Researcher: How does an antibody grip a surface where exposed aromatic rings sit among charged side chains? The target is a DUF4258 domain-containing protein from Candidatus Taylorbacteria, and the binder is an Fv.

Target: MKLRFSYHCQFRLYERKIDIDHIKKAIIVPDIKQDVSEGRTKVQKKIGEKIIKVVYYKSTYKDKKEEYNIITAYYL

Starting Fv: VH: QVQLQESGPGLVKPSETLSLTCSVSGGSGGFFIWTWIRQPPGKGLEWVGYISSDGRTEYNPSLKSRITISVAPSKNHFSLELTSMTAADTAVYYCARREYVGGKYSEYWGQGTLVTVSS VL: DIVMTQSPVSLPVTPGEPASISCNSSQSLLDDEGDNLLDWYLQKPGQSPKLMIYLGSKRYFGVPDRFSGSGSGTDFTLKISRVEAEDVGVYYCMQHKNYTFTFGPGTRVDIK

Structure prediction before any mutation:
């Protein structure tokens, strides 16, 4: 699984102390998944005492692998 | 005080590879992104690409096939390689660094270095 | 691709008077959390660009309070309430919503 982050998103995730493995788990095995406009997907997952929300869209990287383009993530 | 300094050749022949280094003094150990920006003489700013402290890169799509940005293991300098140089690549090249430390954003720029592509 | 435009191209000013610079993007710069991913830079003659305003309206450290940023989505404005001689230079807006940066073409502010 390849994750891609926008410029501000990277600082925002650092500021929020988001665990990248939690993003991966939420995408792979979401508790809630909702497809929204512009090809974006919102997922939510409970991991221990935390609930993570992730917004992303998928794209194909060099015709070989899917990329998960992370728009934002936060804990509830 | 964070200071950035570009270094590299001021003159590059057509078709050759430009190699630039940006050195950093006084930088923090927090999260940061290093960016290359260029400015042709008398023209506006153009983003070249960036690399984060985690090693993630993003490149200007119009230049992407010719760009490599890398960071030294010590994280005291980072580099730009731009292949197949042409006259259109003549510009002042700036390095910049945005940091997030202690709940604050800070941004620093080098003074820039002119690179001329001349036959 | 996001296209950035600025107006005016050139803005002659008299010290002590207000100035206003517009920046427009071809797509909304508002992200899913309500932040506008638009920064403003000033490049004074012979100097490197300096960050002035980030995320549409937040003043960077050390920037005088006569500078303010406003707008949302596609339309943004930088205002200088009372121009000083040290404010001359080229002002650039810059979007960073997608994975790439795009600078506006710049607005040149000069003393009349």
């Amino acid at each position: 699984m390849k994750l891609r982050f926008s410029y501000h998103c990277q600082f925002r995730l650092y500021e929020r102390k988001i665990d990248i493995d939690h993003i991966k788990k939420a995408i792979i095995v979401p508790d809630i998944k909702q497809d929204v406009s512009e090809g974006r997907t919102k997922v939510q997952k409970k991991i221990g005492e935390k609930i993570i929300k992730v917004v992303y869209y998928k794209s194909t990287y060099k015709d070989k692998k899917e990329e998960y383009n992370i728009i934002t993530a936060y804990y509830l | 005080q964070v200071q950035l300094q570009e270094s590299g050749p001021g003159l590059v022949k057509p078709s050759e590879t430009l190699s630039l280094t940006c050195s950093v003094s006084g930088g923090s150990g927090g999260f940061f992104i290093w960016t290359w920006i260029r400015q042709p003489p008398g023209k506006g700013l153009e983003w070249v690409g960036y690399i984060s402290s985690d090693g993630r890169t993003e490149y200007n799509p119009s230049l992407k096939s010719r760009i490599t940005i890398s960071v030294a293991p010590s994280k005291n300098h980072f580099s730009l390689e731009l292949t197949s140089m042409t006259a259109a690549d003549t510009a002042v090249y700036y390095c910049a660094r945005r940091e997030y430390v202690g709940g604050k954003y800070s941004e620093y720029w080098g003074q820039g270095t002119l690179v001329t592509v001349s036959s | 691709d996001i296209v950035m435009t600025q107006s005016p191209v050139s803005l002659p000013v008299t010290p002590g008077e207000p100035a206003s610079i517009s920046c427009n993007s071809s797509q909304s710069l508002l992200d899913d959390e309500g932040d506008n991913l638009l920064d403003w830079y000033l490049q004074k003659p012979g100097q490197s660009p300096k960050l002035m305003i980030y995320l549409g309206s937040k003043r960077y450290f050390g920037v005088p309070d006569r500078f303010s940023g406003s707008g949302s989505g596609t339309d943004f404005t930088l205002k200088i309430s009372r121009v000083e001689a040290e404010d001359v230079g080229v002002y650039y807006c810059m979007q960073h919503k997608n994975y790439t940066f795009t600078f506006g073409p710049g607005t040149r502010v000069d003393i009349k």

Modeller: Structures and outcomes here are computed, not measured, with each effect resting on a model's rating of the predicted interface. Numbering is sequential along each chain. HC and LC mark heavy and light chain residues; unmarked residues are the target's. Each mutant is compared with the reference, the best design so far.

Researcher: What about LC Leu37Tyr + LC Leu55Gln? Both leucines rest against His8.

Modeller: This mutant is predicted to bind more weakly. LC Tyr37 keeps His8 and hydrogen-bonds to Arg12, but LC Gln55 has no stable contact. The new bond may not repay the lost nonpolar cover.

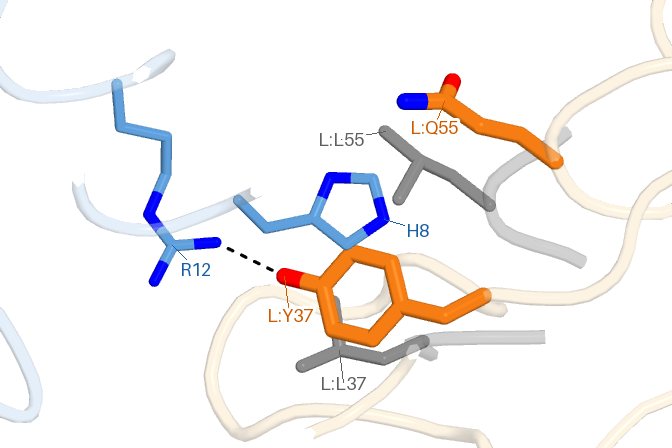
LC Leu37Tyr + LC Leu55Gln near His8 and Arg12, with old side chains gray, new ones orange and the target blue. The close-ups each come from a single predicted structure, whose polar contacts are dashed; the text goes by what most predictions agree on, which may be fewer bonds.

Researcher: And HC Tyr105Phe + LC Asp31Glu + LC Tyr99Pro? These residues meet Phe11, Arg12, and Arg4 through Ser6 plus Asn69, respectively.

Modeller: It is expected to be a weaker binder. The first two swaps preserve their contacts, while LC Pro99 loses Ser6 and the hydrogen bond to Asn69, making it the likeliest cause.

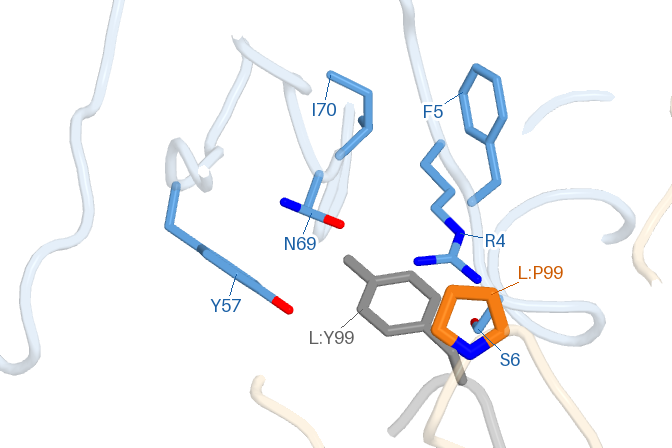
LC Tyr99Pro with Arg4, Phe5, Ser6 and Asn69.

Researcher: Consider HC Tyr100Ile + LC Phe101Met. The CDR-H3 tyrosine touches Phe11 and Tyr14 and hydrogen-bonds to Glu15; the CDR-L3 phenylalanine touches Tyr7.

Modeller: The mutant is predicted to bind more tightly and becomes the reference. HC Ile100 keeps all three neighbours without the hydrogen bond, LC Met101 keeps Tyr7, and HC Tyr105 gains a bond to His8. Aliphatic chains may fit these rings better, though neither swap is isolated.

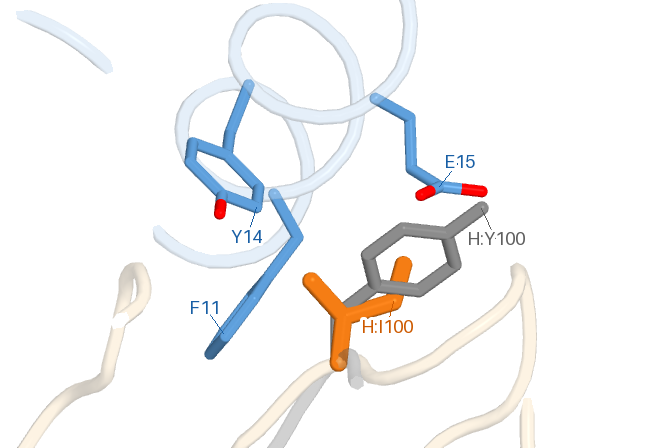
HC Tyr100Ile beside Phe11, Tyr14 and Glu15.

Researcher: What follows from HC Glu58Arg + HC Arg98Ser? The glutamate pairs with Arg4; the arginine lies against Tyr7 and Phe11, hydrogen-bonding to Tyr7.

Modeller: By the model, it is far less likely to bind, and it docks differently. The salt bridge disappears and HC Ser98 bonds to Gln10 instead. Removing two anchors together probably unsettles the pose.

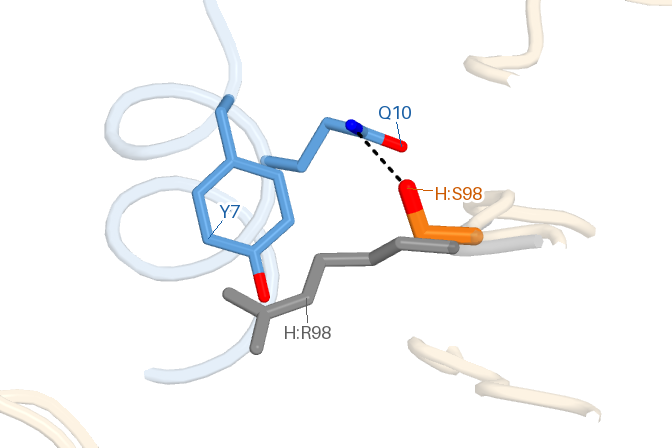
HC Arg98Ser with Tyr7 and Gln10, the old binder overlaid on the new pose.

Researcher: Take HC Ile100Tyr + LC Glu33Arg. The isoleucine covers Phe11, Tyr14 and Glu15; the glutamate bridges Arg12 and Arg16 and bonds to Thr72.

Modeller: A weaker binder is expected. The restored tyrosine misses Tyr14, and LC Arg33 replaces two salt bridges with a positive charge near Arg16, which probably repels it.

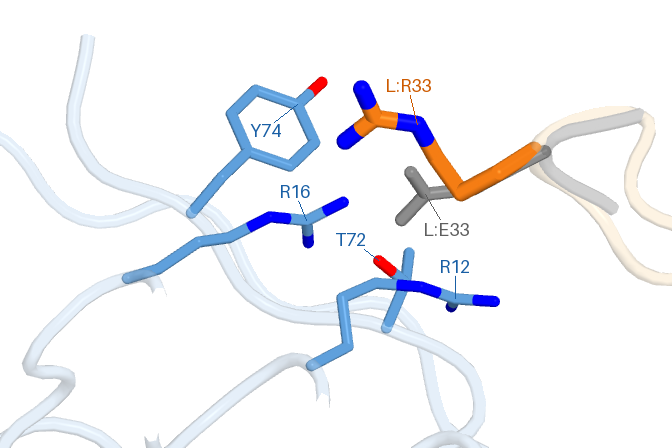
LC Glu33Arg among Arg12, Arg16 and Thr72.

Researcher: How about HC Ile33Leu + HC Glu99Ile + HC Glu107Trp? The isoleucine contacts Tyr7, Gln10 and Phe11, while the glutamates graze Phe11 and Tyr7, respectively.

Modeller: Predicted binding is much weaker. HC Trp107 packs against Tyr7, but HC Leu33 loses Gln10 and HC Ile100 loses Tyr14. Such modest contact changes don't explain so large a drop.

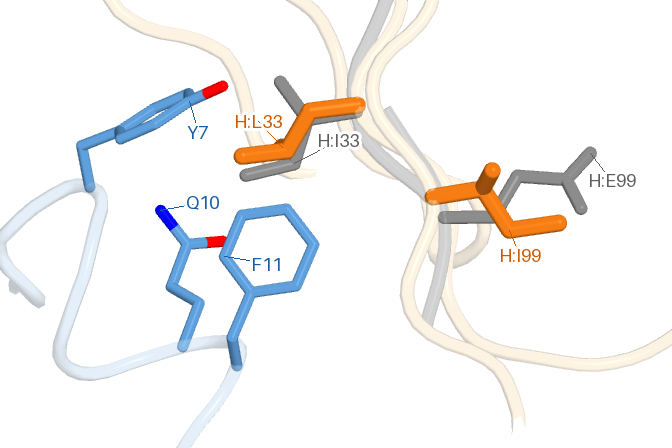
HC Ile33Leu + HC Glu99Ile near Tyr7, Gln10 and Phe11.

Researcher: And HC Glu58Asp + LC Leu55Pro, at the partners of Arg4 and His8?

Modeller: The model makes this one less likely to bind. Both contacts survive, but hydrogen bonds from HC Tyr105 to His8 and LC Tyr99 to Asn69 give way to other contacts. The shorter acid or the rigid proline may shift the fit.

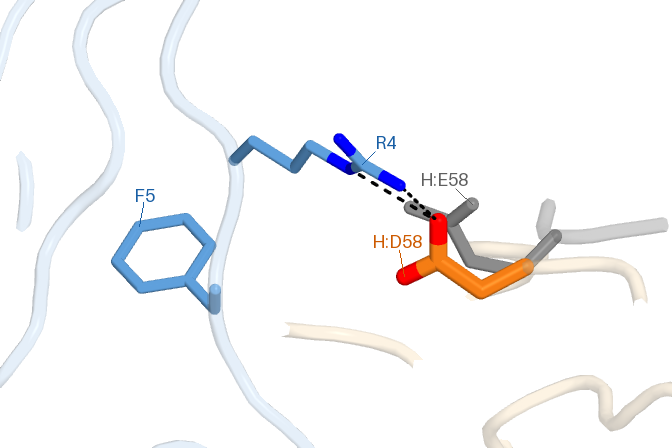
HC Glu58Asp beside Arg4 and Phe5.

Researcher: What of HC Arg98Asn + HC Ile100Leu + LC Asp32Tyr? The first two flank Phe11, with the arginine bonding to Tyr7; the aspartate pairs with Arg40 and touches Ile71.

Modeller: Predicted binding is essentially unchanged, so the reference stays. Both HC replacements retain their contacts. LC Tyr32 gives up the salt bridge and spreads over Arg40, Val55, Ile71 and Thr72, perhaps an even trade here.

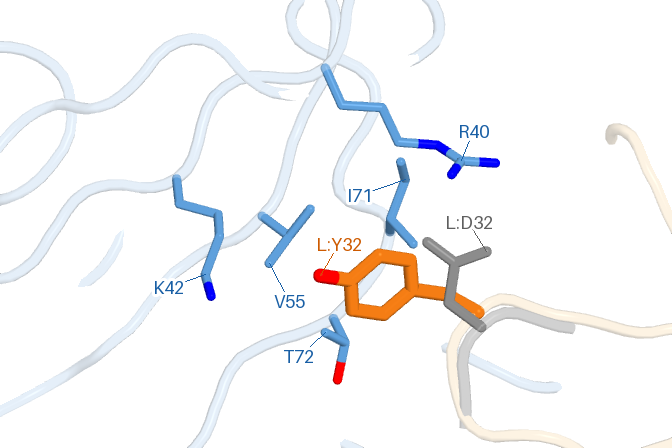
LC Asp32Tyr with Arg40, Val55, Ile71 and Thr72.

Researcher: Consider HC Arg56Thr + LC Glu33Asp + LC Leu37Gln. The arginine lies on Phe5, the glutamate engages Arg12, Arg16 and Thr72, and the leucine meets His8.

Modeller: This is expected to be a weaker binder. Both LC swaps keep their partners, whereas HC Thr56 leaves Phe5 and only brushes Gln10. Threonine is probably too short to cover that ring.

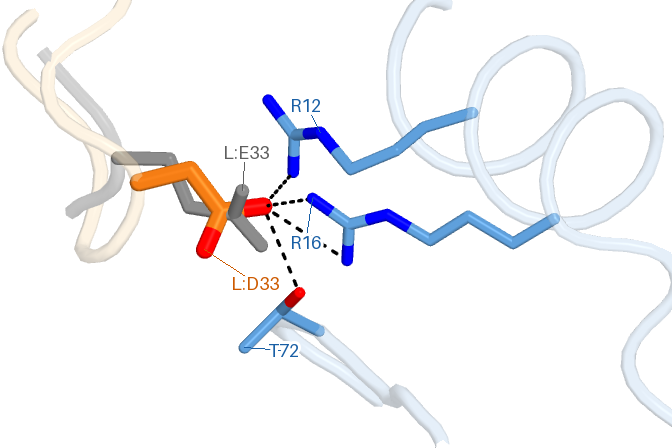
LC Glu33Asp with Arg12, Arg16 and Thr72.

Researcher: What about HC Arg98Leu + LC Asn98Asp? The arginine holds Tyr7 and Phe11; the asparagine skims Ser6 and Tyr7.

Modeller: It is predicted to bind far more weakly. HC Leu98 touches both rings but cannot hydrogen-bond to Tyr7, and LC Asp98 makes no lasting contact. Contacts with Gln10, Tyr14 and Asn69 also suffer, suggesting a wider disturbance.

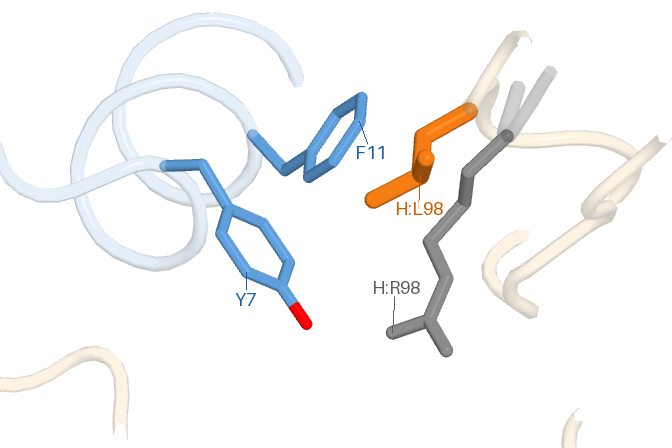
HC Arg98Leu against Tyr7 and Phe11.

Researcher: And HC Ile33Gln + HC Ser52Pro + LC Tyr99Asn? The isoleucine touches Tyr7, Gln10 and Phe11, the serine grazes Gln10, and the tyrosine spans Arg4 through Ser6 and Asn69.

Modeller: Binding is less likely, by the model. HC Gln33 and LC Asn99 add bonds to the target's backbone, but LC Asn99 loses Phe5, HC Arg98 loses its Tyr7 bond, and HC Arg56 sits near positive Lys2 and Arg4. Those costs apparently outweigh the gains.

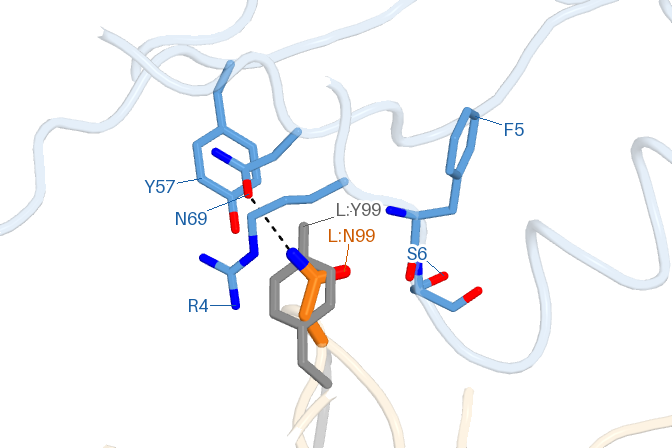
LC Tyr99Asn with Arg4, Phe5, Ser6 and Asn69.

Researcher: Take HC Glu99Lys + LC Asp32Tyr + LC Met101Leu. The glutamate grazes Phe11, the aspartate meets Arg40 and Ile71, and the methionine touches Tyr7.

Modeller: This mutant is expected to be a stronger binder, and all three swaps enter the reference. LC Tyr32 covers Arg40, Val55, Ile71 and Thr72, and now hydrogen-bonds to Lys42. The other two keep their contacts, while HC Arg56 gains the Leu3 backbone and HC Ile100 loses Tyr14. The tyrosine plausibly helps, but its earlier mutant was neutral, so credit remains uncertain.

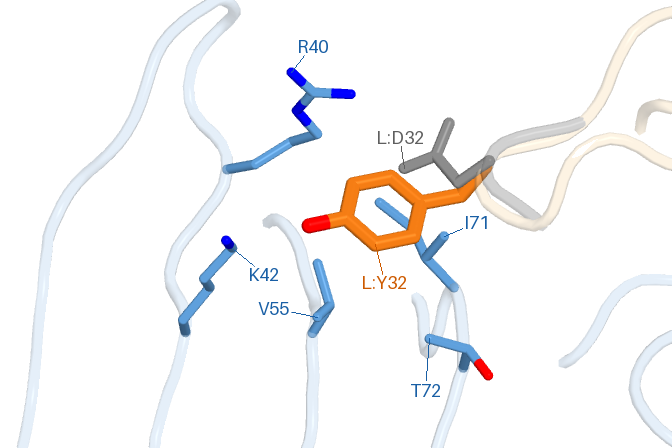
LC Asp32Tyr among Arg40, Lys42, Val55, Ile71 and Thr72.

Researcher: How does HC Arg98Glu + LC Leu55His + LC Tyr99Val fare? These residues contact Tyr7 and Phe11, His8, and Arg4 through Ser6 plus Asn69, respectively.

Modeller: A much weaker binder is expected. HC Glu98 keeps its contacts, including the Tyr7 bond, but LC His55 scarcely reaches His8 and LC Val99 retains only Arg4. Lost packing, the reversed charge or both could be responsible.

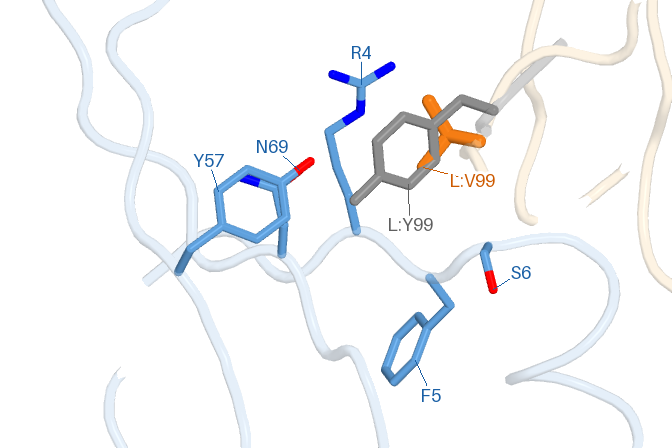
LC Tyr99Val with Arg4, Phe5, Ser6 and Asn69.

Researcher: And HC Arg98Asn + HC Ile100Leu + LC Asp31Glu? The arginine holds Tyr7 and Phe11, the isoleucine Phe11 and Glu15, and the aspartate Arg12.

Modeller: It is about as likely to bind, by the model, and the reference stands. HC Asn98 still bonds to Tyr7 without packing on it, HC Leu100 adds His8, and LC Glu31 keeps the salt bridge. Preserving the polar links may be enough.

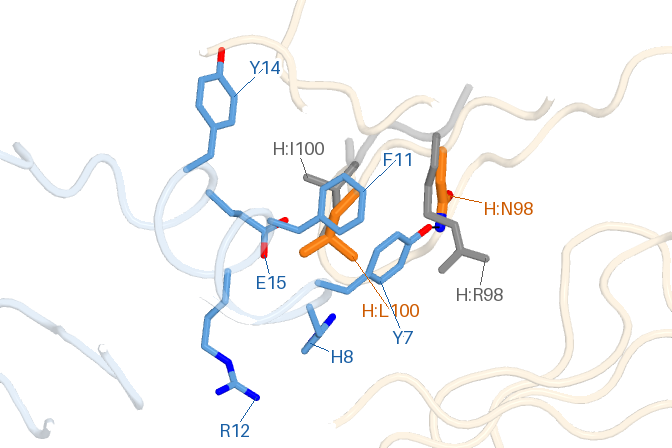
HC Ile100Leu + HC Arg98Asn near Tyr7, His8, Phe11 and Glu15.

Researcher: What about HC Tyr105Ser + LC Asp31Trp + LC Tyr32Phe? The HC tyrosine meets His8 and Phe11, the aspartate pairs with Arg12, and the LC tyrosine bonds to Lys42 while covering Arg40 and its neighbours.

Modeller: The prediction is weaker binding. HC Ser105 loses contact, and LC Phe32 loses Arg40 and Lys42. LC Trp31 packs on His8 and Arg12 and bonds to the Ile71 backbone, but two salt bridges to Arg12 vanish, its own position's and LC Glu33's. Bulk seems a poor substitute for charge there.

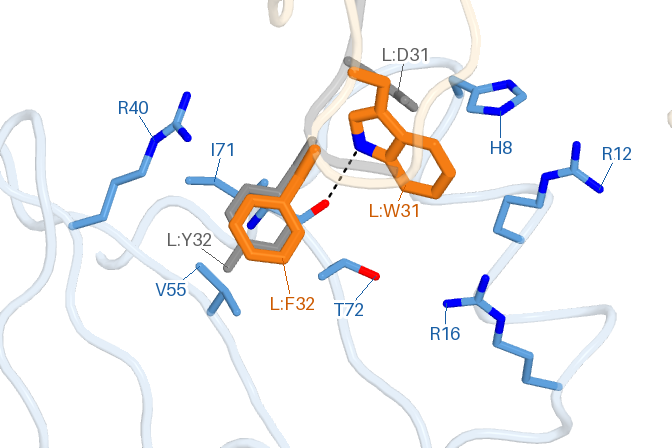
LC Tyr32Phe + LC Asp31Trp with His8, Arg12, Arg40 and Ile71.

Researcher: Consider HC Ser52Ile + HC Arg56Asp. The serine hydrogen-bonds to Gln10; the arginine bonds to the Leu3 backbone and lies on Phe5.

Modeller: It is predicted to bind more weakly. HC Asp56 has no steady partner, and although HC Ile52 touches Gln10, hydrogen bonds to Gln10 from this position and HC Tyr50 disappear. CDR-H2 probably loses much of its hold.

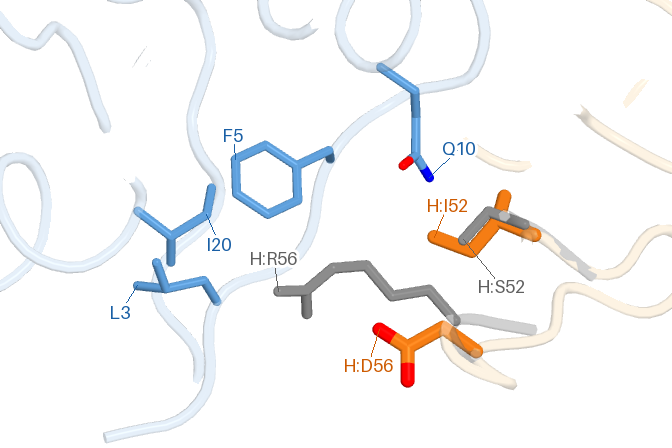
HC Arg56Asp + HC Ser52Ile near Leu3, Phe5 and Gln10.

Researcher: Which design comes out best overall?

Modeller: The one carrying HC Glu99Lys + HC Tyr100Ile + LC Asp32Tyr + LC Phe101Leu. It has a confidently modelled interface and is predicted to bind more tightly than the start.

Its sequence: VH: QVQLQESGPGLVKPSETLSLTCSVSGGSGGFFIWTWIRQPPGKGLEWVGYISSDGRTEYNPSLKSRITISVAPSKNHFSLELTSMTAADTAVYYCARRKIVGGKYSEYWGQGTLVTVSS VL: DIVMTQSPVSLPVTPGEPASISCNSSQSLLDYEGDNLLDWYLQKPGQSPKLMIYLGSKRYFGVPDRFSGSGSGTDFTLKISRVEAEDVGVYYCMQHKNYTLTFGPGTRVDIK

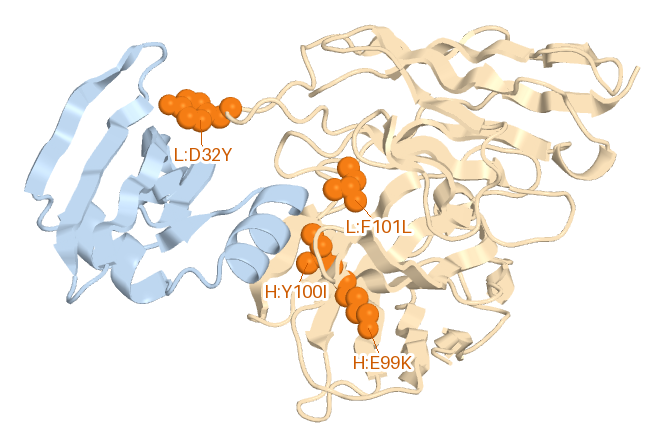
The final complex, target pale blue and binder pale orange, with side chains that differ from the start as orange spheres.

Researcher: So what does this target want?

Modeller: The predictions favor nonpolar cover for the helix bearing Tyr7, His8 and Phe11: aliphatic chains at HC 33, HC 100, LC 37, LC 55 and LC 101, with rings at HC 31 and HC 105. At HC 98 they favor arginine or asparagine bonding to Tyr7. Acids belong at LC 31, 33 and 35, facing Arg12 and Arg16, and at HC 58, facing Arg4. Tyrosines at LC 32 and LC 99 combine broad packing with hydrogen bonds, while HC Tyr50 and HC Ser52 hold Gln10 and HC Arg56 reaches Phe5.

They argue against positive charges facing those target arginines, smaller residues at LC 99 or HC 56, and serine, leucine or glutamate at HC 98. Since the swaps always come in combinations, each single-position preference remains an inference.